The target is a bacterial integron gene cassette protein.

Target sequence: MGMFDEVRFSYRMPDGFKGGSFQTKSLDCLMDMYEVTPAGRLVRTHVFEETDRPLGDMNFSGELHMRGEFGGGDYTLEFVDGSLAAIRCKGIAGRLLFDPAHCINEQNDIMNA

Starting minibinder sequence: SPSLSEKEVEELLAEFAKYLPDVKDEARDLVYGVAFGKGKEQKEKAQEMRRLVLEHDTDDNYDKFFANEIIGYLFIRLTKMIFRILANN

Predicted complex (target, then binder):
């Protein structure tokens, strides 16, 4: 079994973590890189061995358990029909609906928008 | 971008020697190549380091490296360097 994969998710997490980088063992654990897009889609962005494993939208449904790198918490992302629907955070009761307004755009993104 | 100082590399390598003594000399060569190497040689070391990490990937080893927050941080920084090197064409 692989060690973990990296997930990038530029989102203000319910506990305030904004680092945007996470580790998960809920996927293939081959040290692949993934991204959760502002539309809530899980996308495999990189693989690092010769492989037939395609890049792109995973159409992932289910639970993705992940830990924030560099001092982040423990989270569960709930995907329904391939889209992120809700987030659970260890130590916070209940589930919080995915809200694109919490996606982190750098302030200099005004220059790019 | 992620980086490791020589002191940080030596702290991480001490952890490899402690928990994975059989590969300590290989790990030293590979981590130095990833952290301080250049060009194609650095990319080759990163591929070999990825292989070494995956070959010794157990839940027990993962937990040992992450039990110490400083070592866990250094290990994550090393893996981000590997990701950056391998993803960069």
């Amino acid at each position: 079994m692989g060690m973990f994969d990296e997930v990038r998710f530029s989102y203000r997490m319910p506990d305030g973590f904004k680092g945007g980088s996470f580790q998960t063992k809920s996927l293939d654990c081959l040290m692949d890189m993934y991204e959760v897009t502002p539309a809530g889609r899980l996308v495999r962005t990189h693989v690092f061995e010769e492989t037939d494993r395609p890049l792109g939208d995973m159409n992932f449904s289910g639970e993705l358990h992940m830990r924030g790198e560099f001092g982040g918490g423990d989270y569960t992302l709930e995907f329904v029909d391939g889209s992120l629907a809700a987030i659970r955070c260890k130590g916070i009761a209940g589930r919080l609906l995915f809200d694109p307004a919490h996606c982190i755009n750098e302030q200099n993104d005004i220059m790019n928008a | 971008s992620p980086s490791l100082s020589e002191k940080e590399v030596e702290e991480l390598l001490a952890e490899f020697a402690k928990y994975l003594p059989d590969v300590k000399d290989e790990a030293r060569d590979l981590v130095y190549g990833v952290a301080f190497g250049k060009g194609k040689e650095q990319k080759e070391k990163a591929q070999e380091m990825r292989r070494l990490v995956l070959e010794h990937d157990t839940d027990d080893n993962y937990d040992k490296f992450f039990a110490n927050e400083i070592i866990g941080y250094l290990f994550i920084r090393l893996t981000k360097m590997i990701f950056r090197i391998l993803a960069n064409n």

All structures and binding effects described here are predicted by computation, not measured in a laboratory.

## Mutant 1

What does Val53Leu do in the binder's third helix?

Result: The mutant is expected to be a much stronger binder than the starting design, and Leu53 is carried forward. Valine touches the target's Met3 and Met31, whereas leucine touches only Met3. The binder's Leu54 now reaches Met3 too, and its Tyr62 leaves target Lys25. The longer hydrophobic side chain may fit better around Met3, though the contacts hardly explain so large a gain.

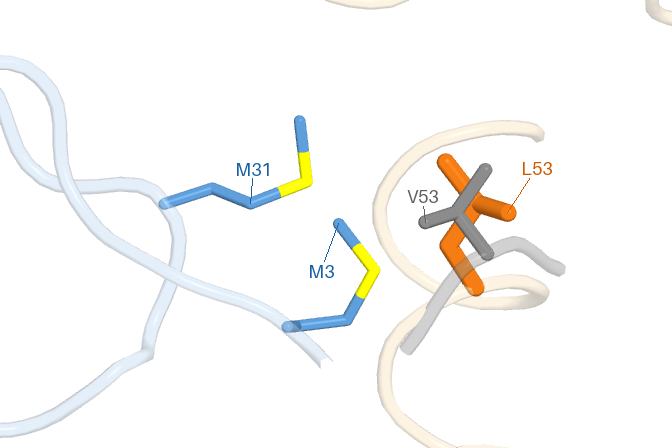
Val53Leu, with the old side chain in gray, the new one in orange, and the target's Met3 and Met31 in blue. Only one of the repeated predictions is pictured each time, with dashes for its possible hydrogen bonds; the text follows the consensus of the predictions, so the two can differ.

## Mutant 2

How does Arg50Ala + Ile76Ser, in helices 3 and 5, fare?

Result: It greatly underperforms the best design so far in silico. Arg50 normally hydrogen-bonds to the target's Leu30 backbone, lies against its Met31 and Phe48, and forms a salt bridge with its Glu49. Ile76 meets target Gln23, Glu69 and Phe70. With both shortened, the binder cannot be placed reliably, and either mutation could be responsible.

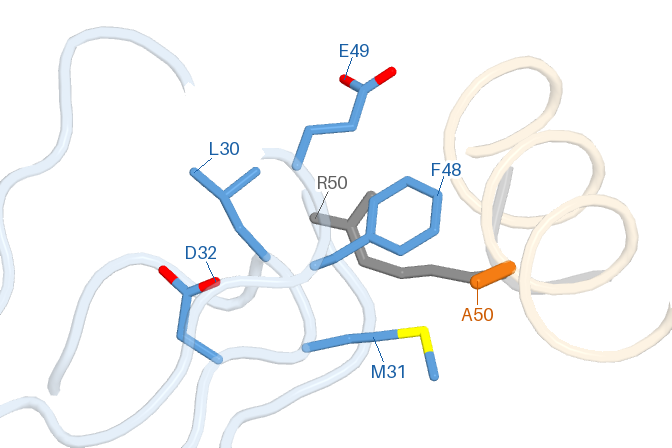
Arg50Ala beside the target's Leu30, Met31, Phe48 and Glu49.

## Mutant 3

What follows from Asp63Tyr + Ile76Glu, in helices 4 and 5?

Result: Predicted binding is about the same, and the pair is not kept. Asp63 only grazes target Lys25, and tyrosine finds no lasting partner. Glu76 gives up isoleucine's contacts with target Gln23 and Glu69, but stays against Phe70 and hydrogen-bonds to its backbone. The binder's Tyr62 and Phe83 pick up target Phe4, so gains and losses may cancel.

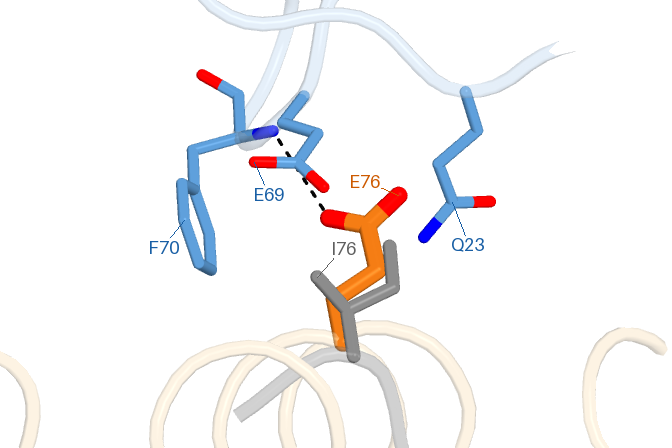
Ile76Glu with the target's Gln23, Glu69 and Phe70.

## Mutant 4

What about Phe66Met + Ile76Glu, in the same two helices?

Result: This pair outperforms the best design so far in silico, and both mutations are carried forward. Met66 brushes target Arg67, where phenylalanine had no consistent contact. Glu76 loses target Gln23, keeps Glu69 and Phe70, and adds the hydrogen bond to Phe70's backbone. The binder's Tyr62 also gains contacts with target Phe4 and Lys25 and a hydrogen bond to Gln23. This comparison alone cannot divide the credit.

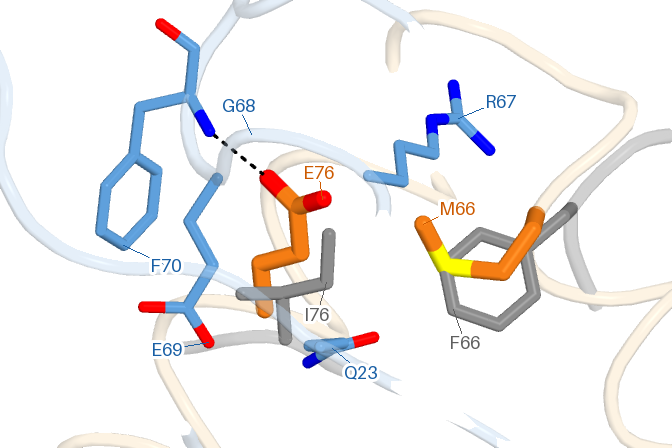
Phe66Met + Ile76Glu near the target's Gln23, Arg67, Glu69 and Phe70.

## Mutant 5

What happens when Tyr62Phe removes a hydroxyl from helix 4?

Result: Little changes in silico, and Tyr62 stays. Tyrosine touches the target's Met3, Phe4 and Lys25 and hydrogen-bonds to its Gln23, while phenylalanine retains only Met3. That hydrogen bond therefore seems dispensable.

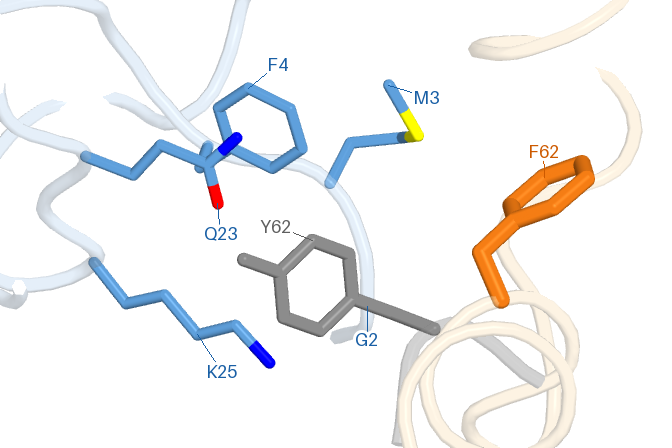
Tyr62Phe among the target's Met3, Phe4, Gln23 and Lys25.

## Mutant 6

How does helix 3 take an aromatic ring, with Leu53Phe?

Result: The mutant is expected to bind about as well as the best design so far, which keeps Leu53. In that design leucine reaches both Met3 and Met31 of the target, and phenylalanine does likewise, although the binder's Leu54 loses Met31. These flexible methionines can probably accommodate either large hydrophobic side chain.

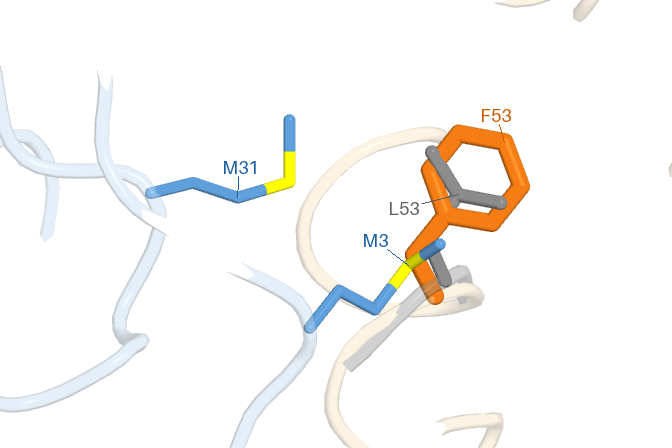
Leu53Phe next to the target's Met3 and Met31.

## Mutant 7

What is the effect of Leu53Lys + Phe83Leu, in helices 3 and 5?

Result: A much weaker binder is expected, and no dependable model of the complex emerges. Lysine brings a charge to where Leu53 meets the target's Met3 and Met31. Leucine replaces a ring that touches target Phe4, Glu6, Met31, Met33 and Phe48. Either change could disturb this largely hydrophobic surface.

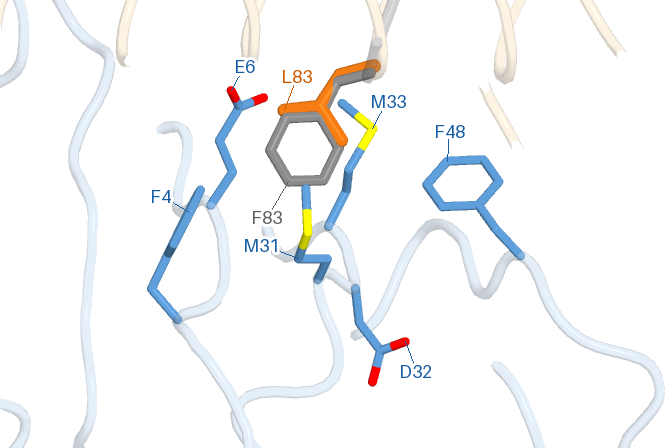
Phe83Leu laid onto the earlier design's pose, with the target's Phe4, Glu6, Met31, Met33 and Phe48.

## Mutant 8

Where does Arg50Lys + Glu76Arg leave the design?

Result: It underperforms by a wide margin in silico, and its position on the target becomes uncertain. Lysine keeps Arg50's charge but may be unable to engage the target's Leu30 backbone and Glu49 together. Arg76 reverses the charge of a side chain that hydrogen-bonds to the backbone of target Phe70. The two effects cannot be separated here.

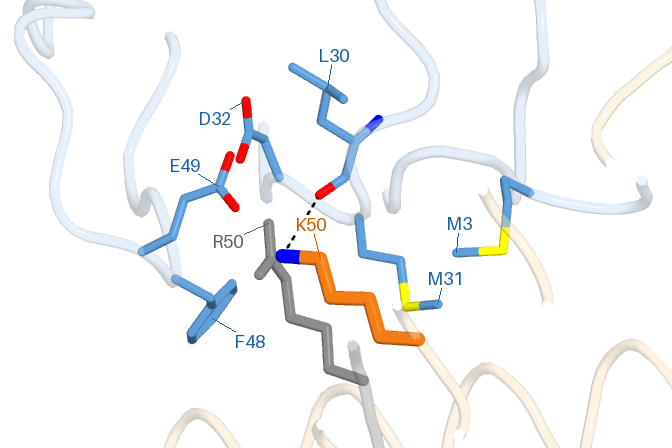
Arg50Lys with the target's Leu30, Met31, Phe48 and Glu49.

## Mutant 9

What if Glu76Ile restores the starting residue in helix 5?

Result: The reversion is expected to be a weaker binder, so Glu76 stays. Isoleucine touches target Phe4 and Gln23 as well as Glu69 and Phe70, but its side chain cannot hydrogen-bond to Phe70's backbone. The binder's Tyr62 also loses its bond to Gln23, and new backbone bonds to target Met1 and Gly2 apparently do not compensate. Glutamate thus helps, at least alongside Met66, plausibly through its hydrogen bond.

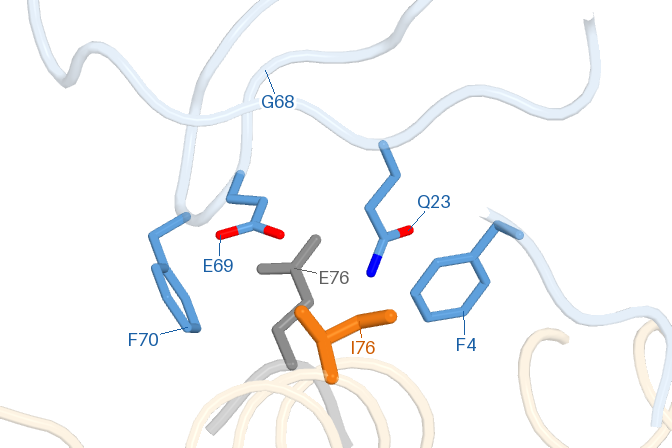
Glu76Ile beside the target's Phe4, Gln23, Glu69 and Phe70.

## Mutant 10

How does Arg50Ala + Asp57Met, in helix 3 and the following loop, compare?

Result: It roughly matches the best design so far in silico and is not adopted. Ala50 still touches target Met31 and Phe48 but loses arginine's bonds to Leu30 and Glu49. Met57, like aspartate, lies against target Gly2 and Met3, with a backbone hydrogen bond to Gly2 replacing the bond to Met3. The binder's Arg51 takes over the Glu49 salt bridge; this, Met57 or both may offset the loss of Arg50.

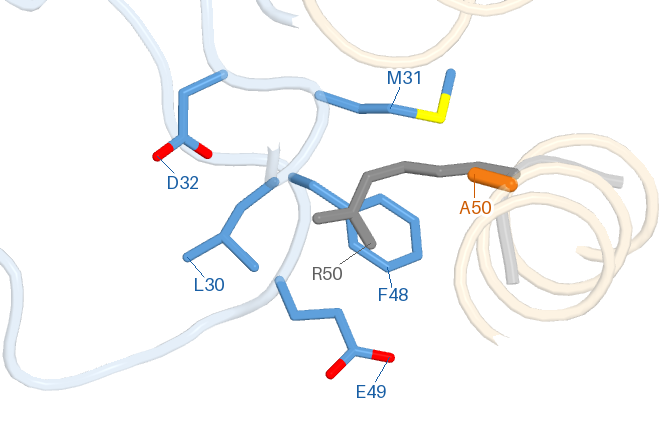
Arg50Ala near the target's Leu30, Met31, Phe48 and Glu49.

## Mutant 11

What comes of Arg50Met + Ala87Gln, in helices 3 and 5?

Result: In silico, the mutant underperforms heavily. Met50 preserves the contacts with target Met31 and Phe48 but neither of arginine's polar bonds. Gln87 adds target Met33 to alanine's His46 and Phe48. Elsewhere, the binder's Asp57 loses its hydrogen bond to target Met3, and its Arg77 leaves target Phe70. Unreplaced polar bonds may be the cause, though the bulkier glutamine could contribute.

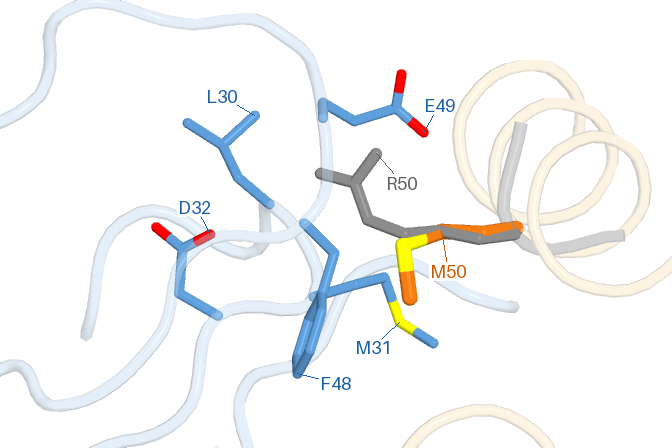
Arg50Met alongside the target's Leu30, Met31, Phe48 and Glu49.

## Mutant 12

What does Arg50Asn do on its own?

Result: This is expected to be a far weaker binder, with no trustworthy bound arrangement. Asparagine is polar but short and uncharged, so it probably cannot link the target's Leu30 backbone and Glu49 as arginine does. Here the loss traces to position 50 alone.

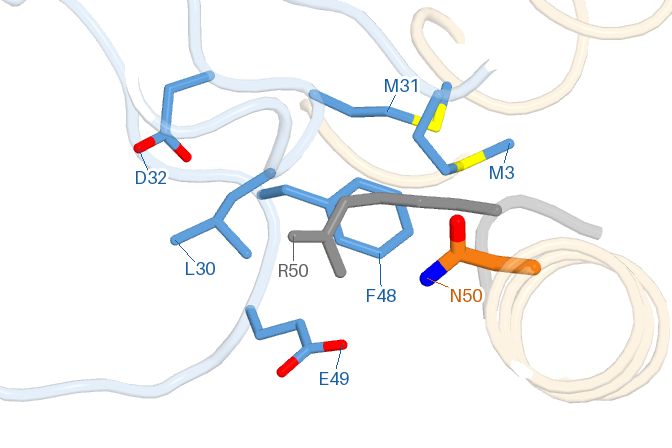
Arg50Asn and the target's Leu30, Met31, Phe48 and Glu49.

## Mutant 13

How does the design respond to Phe83Ile in helix 5?

Result: Expected binding is essentially unchanged, and Phe83 remains. Isoleucine meets the same target residues: Phe4, Glu6, Met31, Met33 and Phe48. Hydrophobic bulk appears sufficient here, even without an aromatic ring.

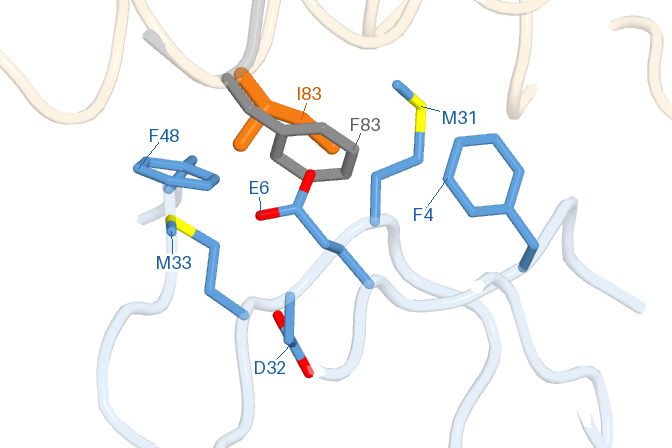
Phe83Ile among the target's Phe4, Glu6, Met31, Met33 and Phe48.

## Mutant 14

What happens with Leu53Arg in helix 3?

Result: It severely underperforms the best design so far in silico. Arginine keeps target Met3 but loses Met31, which the binder's Leu54 also loses. The binder's Asp57 gives up its contact with target Gly2 and its hydrogen bond to Met3. A charge seems poorly suited to these methionines, which may also help explain the Leu53Lys + Phe83Leu outcome.

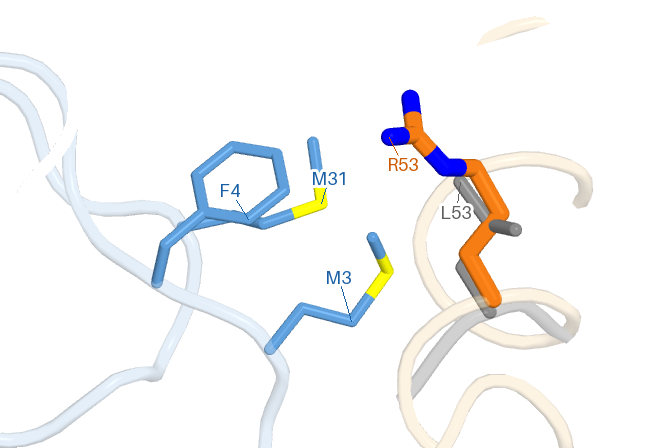
Leu53Arg with the target's Met3, Phe4 and Met31.

## Mutant 15

How do the adjacent helix 5 mutations Glu76Phe + Arg77Leu fare?

Result: The pair is expected to make a much weaker binder. Phe76 touches target Gln23 and Glu69 but loses both the contact and the hydrogen bond with Phe70. Leu77 lacks arginine's contact with Phe70, and the binder's Lys80 loses that residue too. This retreat from target Phe70 is a likely cause, although neither mutation is isolated.

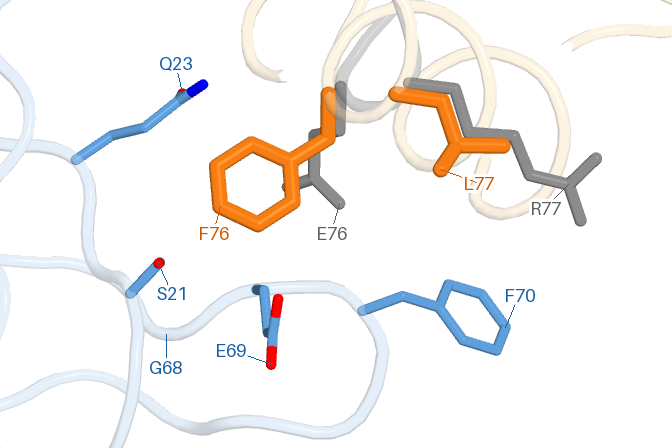
Glu76Phe + Arg77Leu near the target's Gln23, Glu69 and Phe70.

## Mutant 16

What does Asp57Met do alone in the loop after helix 3?

Result: It outperforms the best design so far in silico and is carried forward. Methionine stays against target Gly2 and Met3 but lacks aspartate's hydrogen bond to the Met3 backbone. The binder's Tyr62 also leaves Met3, and its Asp63 loses a salt bridge to target Lys25. These losses do not explain the gain; perhaps a nonpolar side chain simply suits Met3 better. The result also suggests that Arg50Ala cancels this benefit in mutant 10.

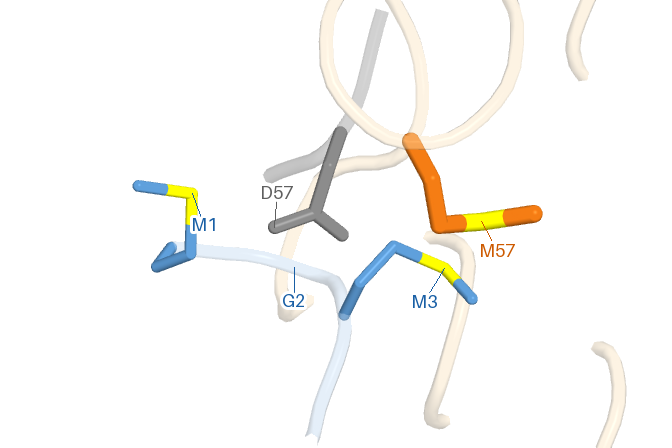
Asp57Met beside the target's Met1, Gly2 and Met3.

## Mutant 17

What is the effect of Glu15Phe in helix 1?

Result: The mutant performs about equally in silico, and Glu15 is retained. Neither side chain makes lasting contact with the target, which probably explains why the choice matters little.

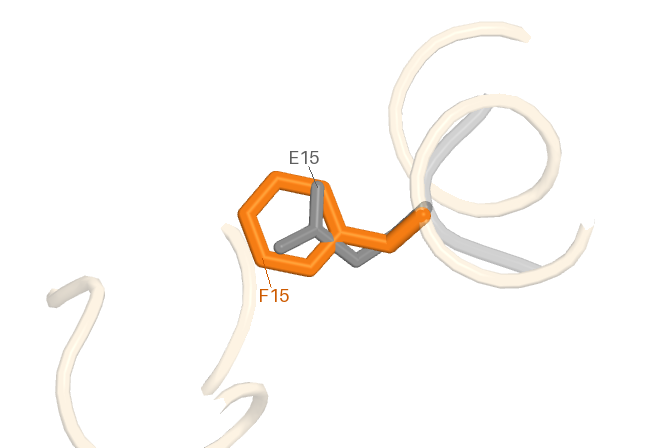
Glu15Phe, with no target residue close enough to be drawn.

## The best design overall

Which design comes out on top?

It carries Val53Leu + Asp57Met + Phe66Met + Ile76Glu. Its interface is modelled with confidence, and it is expected to be a much stronger binder than the starting design.

Final sequence: SPSLSEKEVEELLAEFAKYLPDVKDEARDLVYGVAFGKGKEQKEKAQEMRRLLLEHMTDDNYDKFMANEIIGYLFERLTKMIFRILANN

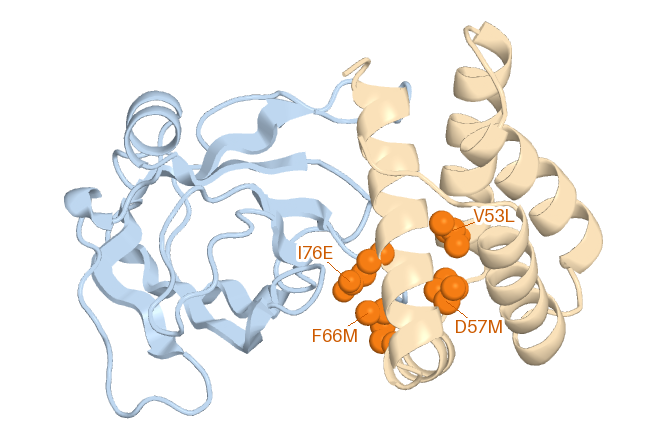
The final complex, with the target in pale blue, the binder in pale orange and the side chains that differ from the start as orange spheres.

## What the target wants

What do the predictions favor in a binder?

They favor hydrophobic side chains against the target's Met3, Phe4, Met31 and Phe48. On the binder, that means leucine or phenylalanine at 53, methionine at 57, and phenylalanine or isoleucine at 83, with either tyrosine or phenylalanine at 62. The binder's Leu54, Phe75, Thr79, Leu86 and Ala87 complete this surface, though none is varied alone.

Around that surface, they favor specific polar partners. The binder's Arg50 links the target's Leu30 backbone and Glu49. Its Glu76, favored in the presence of Met66, hydrogen-bonds to the backbone of target Phe70 and, in the final model, forms a salt bridge with target Arg67. The binder's Tyr73, Arg77 and Lys80 all touch Phe70, and Lys80, untested by mutation, also bonds to target Glu6, Ser21 and Glu69.

The predictions argue against a positive charge at 53, against helix 5 changes that pull away from target Phe70, and against replacing Arg50, whose loss is tolerated only in Arg50Ala + Asp57Met.